Scientist: The target is the RlpA-like protein double-psi beta-barrel domain-containing protein from Monosporascus.

Target sequence: MALAKLLLALTCTASNAVAFSGDMTYYDPEGAPGACGGRHLGSDKVVSVPLSHYGNYPNPNNCPSCGKTMRIHRNGKTTTAKVVDKCKGCAGDRIDVTKAVFSDLADLNLGRVQVTWEWA

Starting minibinder: MKEKIKELLKEVEKSKEVIKKNPESPEAKEIFEKIDKLLQEIQKEPGMTKEIGEALNSINQSYNKILNSADNEKLYKKYFKKMEKYAEKLKKLL

The predicted pose of the binder on its target:
């Protein structure tokens, strides 16, 4: 009874978080400062998120999304990425990740794939 | 797939004078939304090749960087030149 309750709690909390669905594309940050203020390379596991998830703050470094980690799923594979920037061109729940993140889930030559993701 | 890619290339060409003037104008926003919708539709088509997929993502990356750098004329014009380069590469693949 206690073991079964523990297993249910573990599966319910981990897998039932609010999930988003949209395209995933990739970009190269090229060491440029992102909206969160940091500098990153394509080898870092980072993501730019749509304005609906990033927000519109007078100082973009103060966005609550900055530094949050998301889990991203495709075809039974999972990876993570840390929010470092906004994506003004991302409609809906589309995300724009580095090559390091994209290649965990898909061949880079696909360019654009469907994923689901949630806040970690 | 070829017809949707030709449509995409036409929108990229139309964006040239609009982006040079103001990448955040209502006209620019309308073209970028059309470009994004076409990229989304093309990805659903069977027969994607490696070279086409890479060129499409390069166009996508360039237009996102134009939007993100709209307050820096030198920078968004640099990214527009990159977008034109990848559009030409895509055209040669048809």

Colleague: Structures and binding effects here are all predictions; none of these binders has been made or tested.

Scientist: What about p.Asn64Lys with p.Lys65Leu, in binder helix 3? Asn64 grazes the target around Arg94 and Asp96, while Lys65 bonds to target Asp28's backbone and pairs with Glu30.

Colleague: The mutant underperforms in silico and has no reliable placement. Leucine cannot make those polar links, though either swap could be responsible.

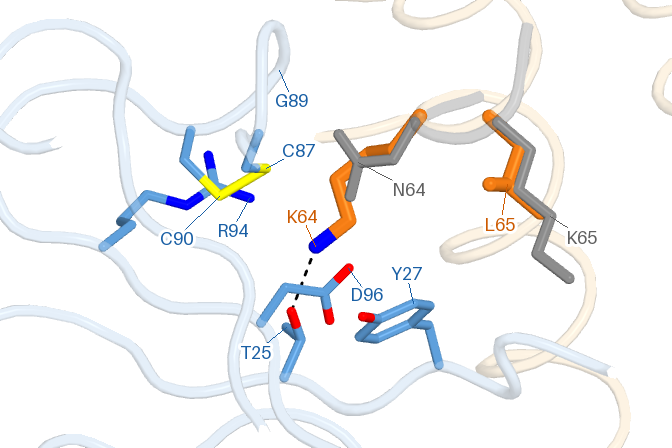
Swaps p.Asn64Lys and p.Lys65Leu near target Tyr27, Arg94 and Asp96, with old side chains gray, new ones orange and target residues blue. Each close-up shows one of several predicted models, with close polar atoms joined by dashes; some don't hold up in repeat predictions, and the text doesn't count them.

Scientist: And p.Glu24Arg with p.Asn64Glu? The binder's loop residue Glu24 forms a salt bridge with target Lys88.

Colleague: That is a far poorer predicted binder, again of uncertain position. Arginine may repel target Lys88, and glutamate may repel Asp96.

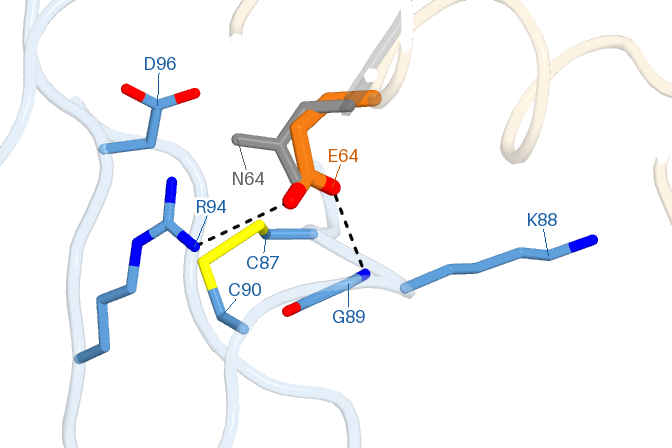
Swap p.Asn64Glu near target Lys88, Arg94 and Asp96.

Scientist: What does p.Lys50Tyr do? Lys50, in binder helix 3, rests against target Asn109.

Colleague: Predicted affinity hardly moves, so we keep the starting design. Tyrosine reaches target Leu108 as well, apparently without net benefit.

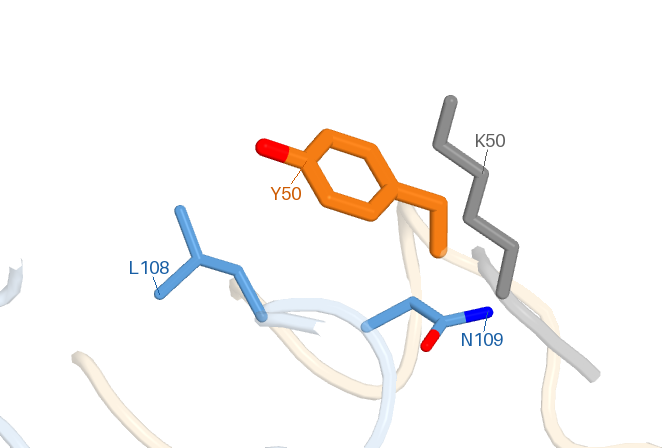
Swap p.Lys50Tyr beside target Leu108 and Asn109.

Scientist: In binder helix 2, Asp36 pairs with target Arg94 and Arg112, and Gln40 brushes Asp23 and Arg112. What about p.Asp36Glu with p.Gln40Ser?

Colleague: They are expected to enhance affinity, and both enter the working design. Glu36 keeps the salt bridges and leans on target Ala91 and Arg94. Ser40 hydrogen-bonds to target Asp23 and rests against Arg112. Binder Gln43 gains a bond to target Arg112, and binder Lys44 pairs with target Asp23. A longer acid and smaller neighbour may seat the helix better, but their contributions cannot be separated.

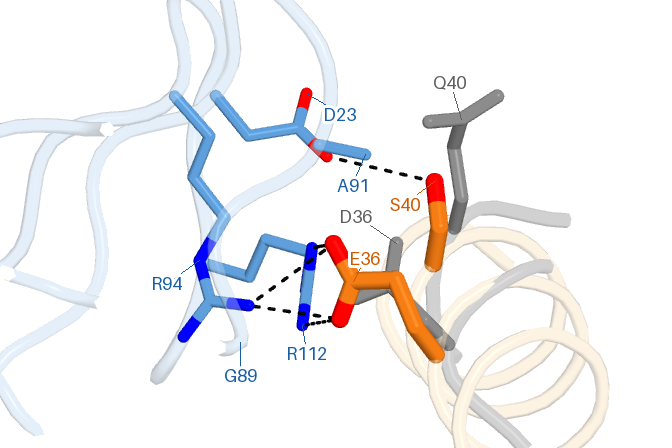
Swaps p.Asp36Glu and p.Gln40Ser near target Asp23, Arg94 and Arg112.

Scientist: Next, p.Leu39Tyr with p.Lys65Phe? Leu39 in helix 2 skims target Arg112; Lys65 holds target Asp28 and Glu30.

Colleague: Predicted affinity falls sharply. The rings meet target Arg112 and Tyr27 respectively, but Lys65's polar links vanish and binder residues 40, 43 and 44 lose contacts. Ring packing seems a poor exchange.

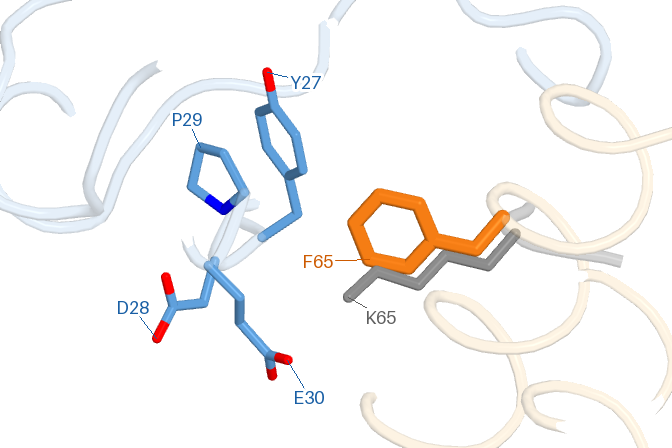
Swap p.Lys65Phe near target Tyr27, Asp28 and Glu30.

Scientist: What if p.Glu36Arg replaces the acid facing target Arg94 and Arg112?

Colleague: It underperforms the working design in silico. Arg36 retains only contact with target Ala91, and binder Ser40 loses its partners. Those arginines probably want an opposite charge.

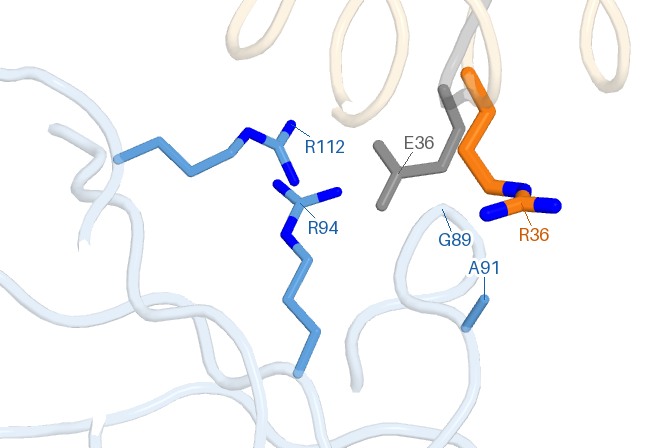
Swap p.Glu36Arg near target Ala91, Arg94 and Arg112.

Scientist: And p.Thr49Ser, at a binder loop position with no lasting target contact?

Colleague: The prediction is essentially unchanged. Serine makes no steady contact either, and threonine stays.

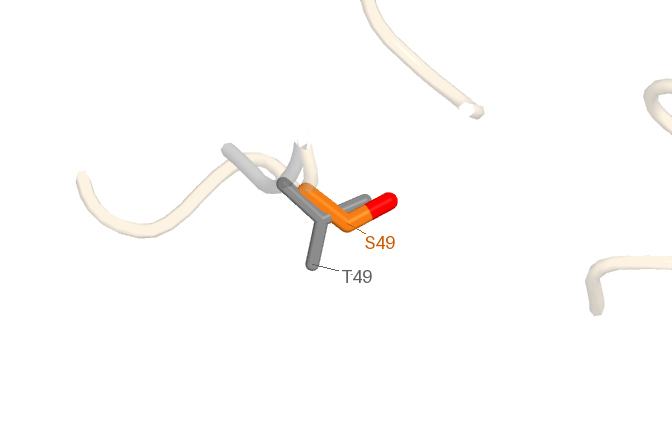
Swap p.Thr49Ser, with no target residue near enough to draw.

Scientist: How about p.Asn57Tyr with p.Leu67Phe? In helix 3, Asn57 lies against target Tyr26, and Leu67 against Lys88.

Colleague: Together they make a poorer predicted binder. Both rings keep those partners and binder Asn64 gains hydrogen bonds, but binder residues 40, 43 and 44 lose contacts. Extra bulk may unsettle helix 2.

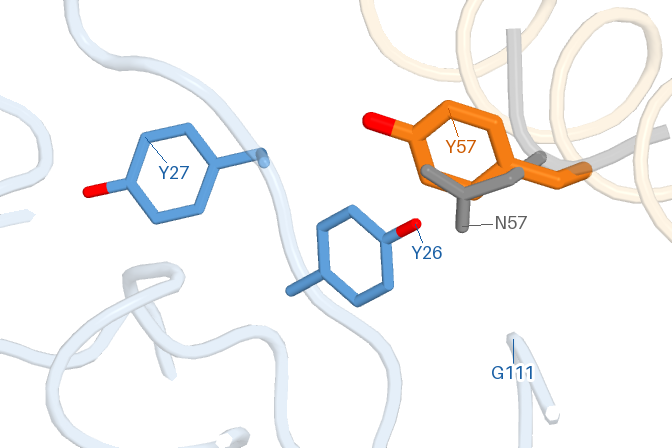
Swap p.Asn57Tyr near target Tyr26, Tyr27 and Gly111.

Scientist: Then p.Gln61Lys with p.Leu67Glu? Gln61 touches target Tyr27 and bonds to Asp28's backbone, while Leu67 meets target Lys88.

Colleague: A large drop in affinity is expected, with no dependable binding arrangement. Losing glutamine's amide or leucine's nonpolar surface could each contribute.

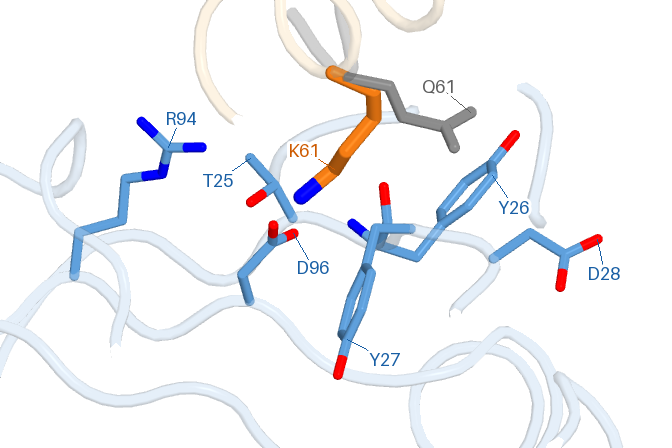
Swap p.Gln61Lys, overlaid on the earlier design's pose, near target Tyr27 and Asp28.

Scientist: What does p.Leu67Phe do alone, at that contact with target Lys88?

Colleague: It underperforms in silico. The ring only grazes target Lys88, and despite new contacts elsewhere, the same helix 2 links disappear. Phenylalanine could therefore account for the earlier result with Tyr57.

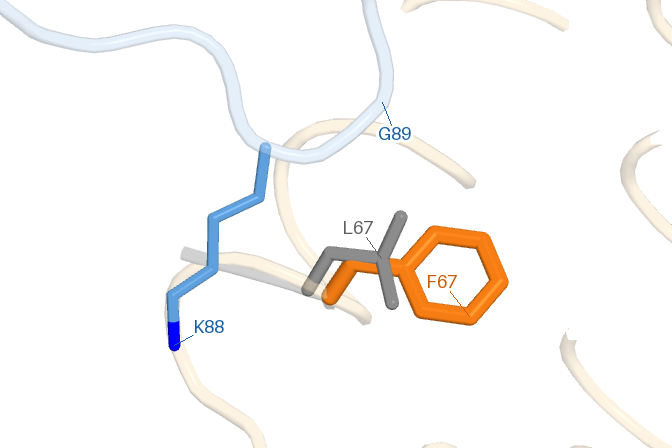
Swap p.Leu67Phe beside target Lys88 and Gly89.

Scientist: Consider p.Ser40Arg with p.Asn68Glu. Ser40 meets target Asp23 and Arg112; Asn68, in helix 3, bonds to the backbone of target Lys86 and Lys88.

Colleague: This is a much poorer predicted binder, with no trustworthy placement. Arginine may crowd target Arg112, and glutamate cannot donate hydrogen bonds as asparagine does.

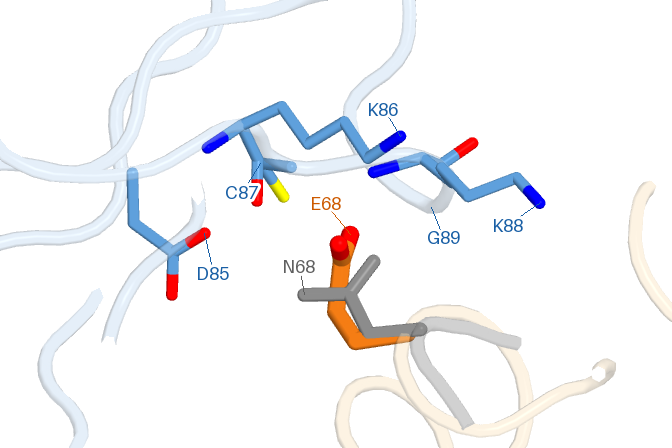
Swap p.Asn68Glu, overlaid on the earlier design's pose, near target Lys86 and Lys88.

Scientist: And p.Lys44Leu with p.Lys50Asp? Lys44 pairs with target Asp23, and Lys50 touches Asn109.

Colleague: The pair is expected to reduce affinity. Leu44 meets target Leu110 and Asp50 bonds to Asn109, but the salt bridge goes, along with hydrogen bonds from binder Ser40 and Gln43. That polar network probably matters more.

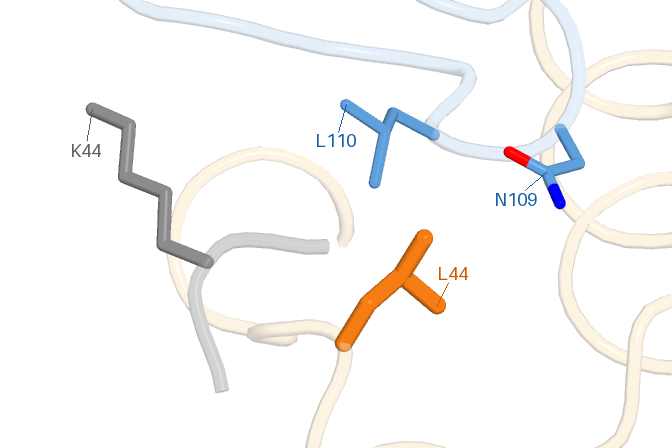
Swap p.Lys44Leu near target Asn109 and Leu110, with the old binder overlaid on the new pose.

Scientist: What about p.Asn68Trp, where asparagine holds the backbone of target Lys86 and Lys88?

Colleague: Predicted binding weakens. Tryptophan merely brushes target Pro33 and Asp85, and the backbone bonds are lost. A compact amide seems to suit this loop better.

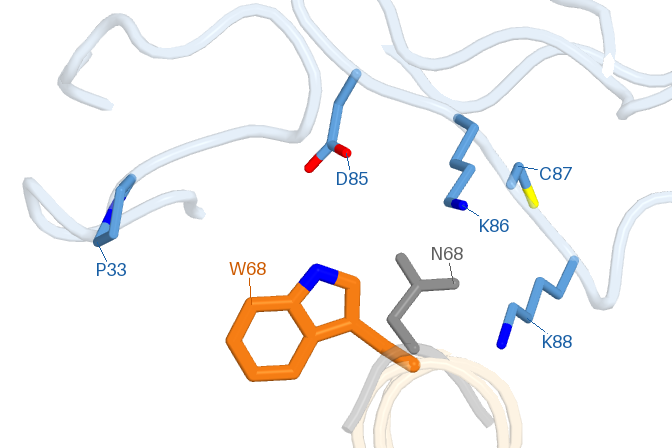
Swap p.Asn68Trp near target Pro33, Asp85, Lys86 and Lys88.

Scientist: Now p.Tyr63Arg, in helix 3? Tyr63 hydrogen-bonds to target Arg94 and Gly89's backbone.

Colleague: It outperforms by a wide margin in silico and joins the working design. Arg63 keeps the bond to target Gly89 and also nestles against it. Binder Asn60 regains contact with target Thr25, and binder Asn64 bonds to target Asp96, though binder Leu67 loosens from target Lys88. A flexible side chain may let the helix settle, but with like-charged target Arg94 close by, the contacts only partly explain the gain.

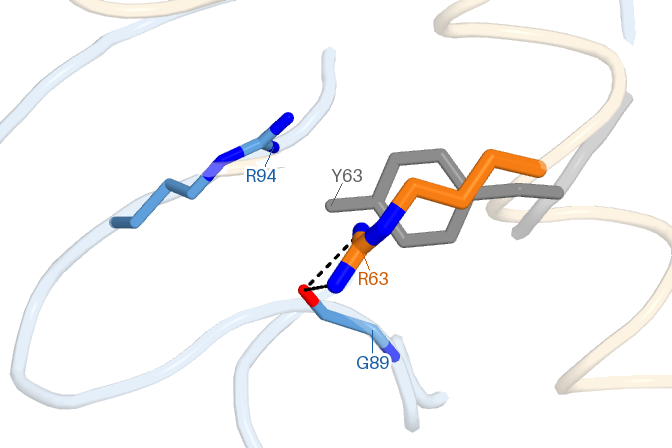
Swap p.Tyr63Arg beside target Gly89 and Arg94.

Scientist: What of p.Glu36Met with p.Lys65Leu? Glu36 pairs with target Arg94 and Arg112, near Asp23; Lys65 holds target Asp28 and Glu30.

Colleague: They are expected to reduce affinity greatly, and the binder's position becomes uncertain. Removing salt bridges from both helices is the likely cause.

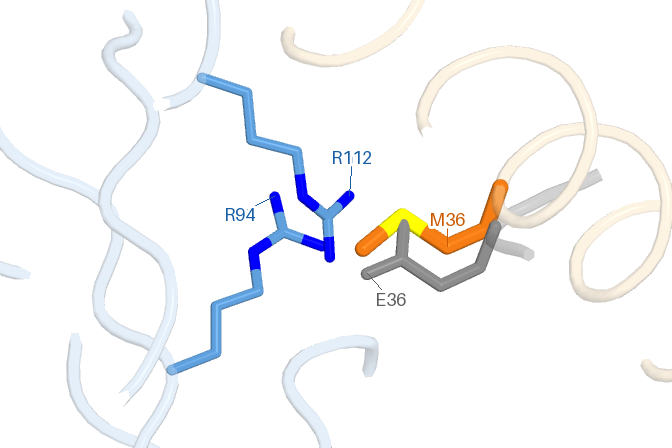
Swap p.Glu36Met near target Arg94 and Arg112.

Scientist: And p.Lys50Ser with p.Gly53Glu? Both helix 3 residues currently just skim target Asn109.

Colleague: The mutant underperforms badly in silico. Ser50 still skims target Asn109 and Glu53 presses against it, while binder Lys44 and Asn60 lose contacts. Filling the space beside glycine may push the helix away, though neither swap is isolated.

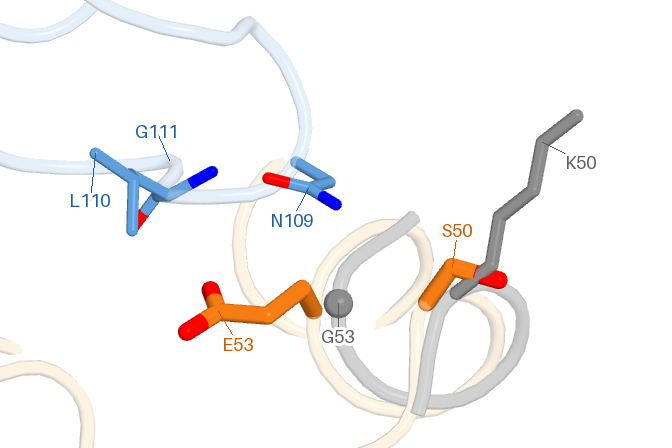
Swaps p.Gly53Glu and p.Lys50Ser near target Asn109, Leu110 and Gly111.

Scientist: How does p.Leu67Met fare, now that leucine only grazes target Lys88 and Gly89?

Colleague: It is a comparable predicted binder, so leucine stays. Methionine fits closer to both, and its flexibility may explain why it is tolerated where phenylalanine, before Arg63, is not.

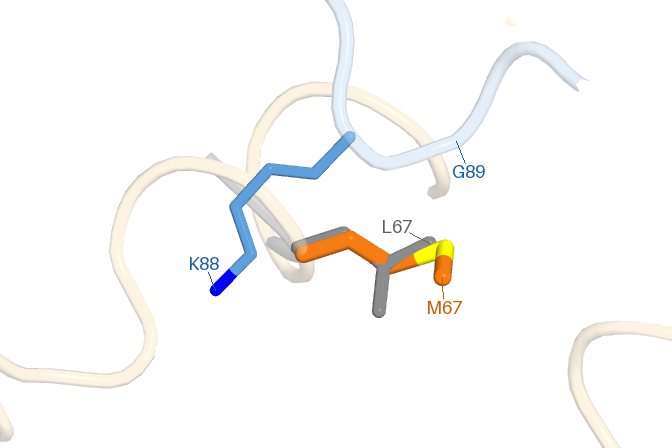
Swap p.Leu67Met beside target Lys88 and Gly89.

Scientist: And p.Leu39Lys, at the light contact with target Arg112?

Colleague: Predicted affinity drops steeply. Lys39 sits near target Arg94 and Arg112, and repulsion probably drives the accompanying shift in binding position. Binder Glu54 gains a salt bridge with target Lys99, but binder Ser40 and Gln43 lose hydrogen bonds.

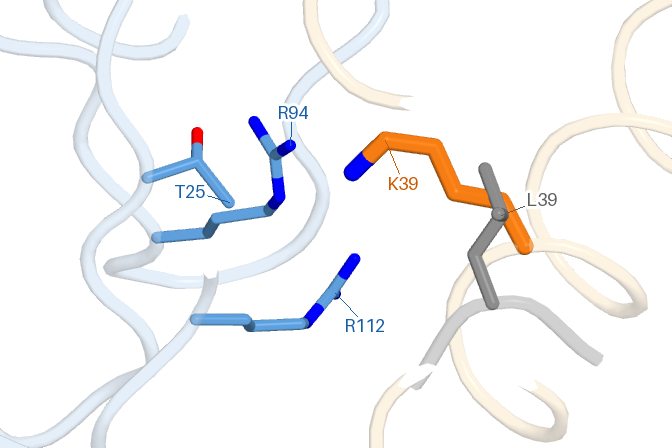
Swap p.Leu39Lys near target Thr25, Arg94 and Arg112.

Scientist: Which design comes out best overall?

Colleague: The one carrying p.Asp36Glu, p.Gln40Ser and p.Tyr63Arg, a far better predicted binder than the start, with a confidently modelled interface.

Its sequence: MKEKIKELLKEVEKSKEVIKKNPESPEAKEIFEKIEKLLSEIQKEPGMTKEIGEALNSINQSRNKILNSADNEKLYKKYFKKMEKYAEKLKKLL

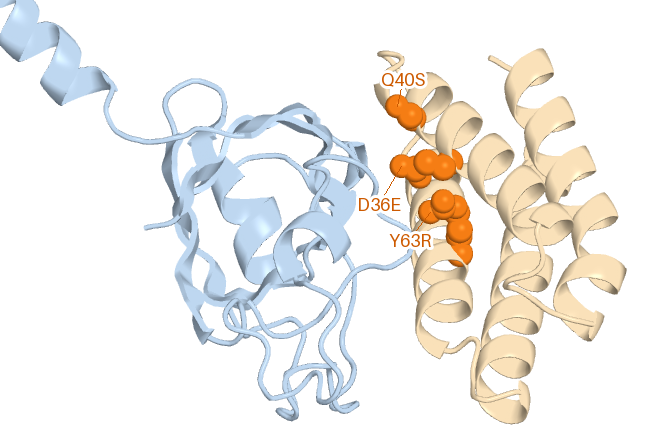
The final complex, with the target pale blue, the binder pale orange and side chains that differ from the start as orange spheres.

Scientist: So what does this target want?

Colleague: On binder helix 2, the predictions favor an acid at 36 facing target Arg94 and Arg112, with small, polar Ser40, Gln43 and positive Lys44 engaging target Asp23 and Arg112. On helix 3, they favor arginine at 63 against target Gly89, lysine at 65 for target Glu30, and an amide at 68 for the target's loop backbone. The binder's amides at 57, 60, 61 and 64 and its Glu24 also carry contacts, though their individual worth is unresolved.

Binder position 49 accepts serine, 50 tyrosine and 67 methionine without predicted gain. The predictions disfavor positive charge at 36 or 39, phenylalanine at 67, tryptophan at 68 and, less certainly, nonpolar replacements for Lys44 or Lys65 and a large residue at 53.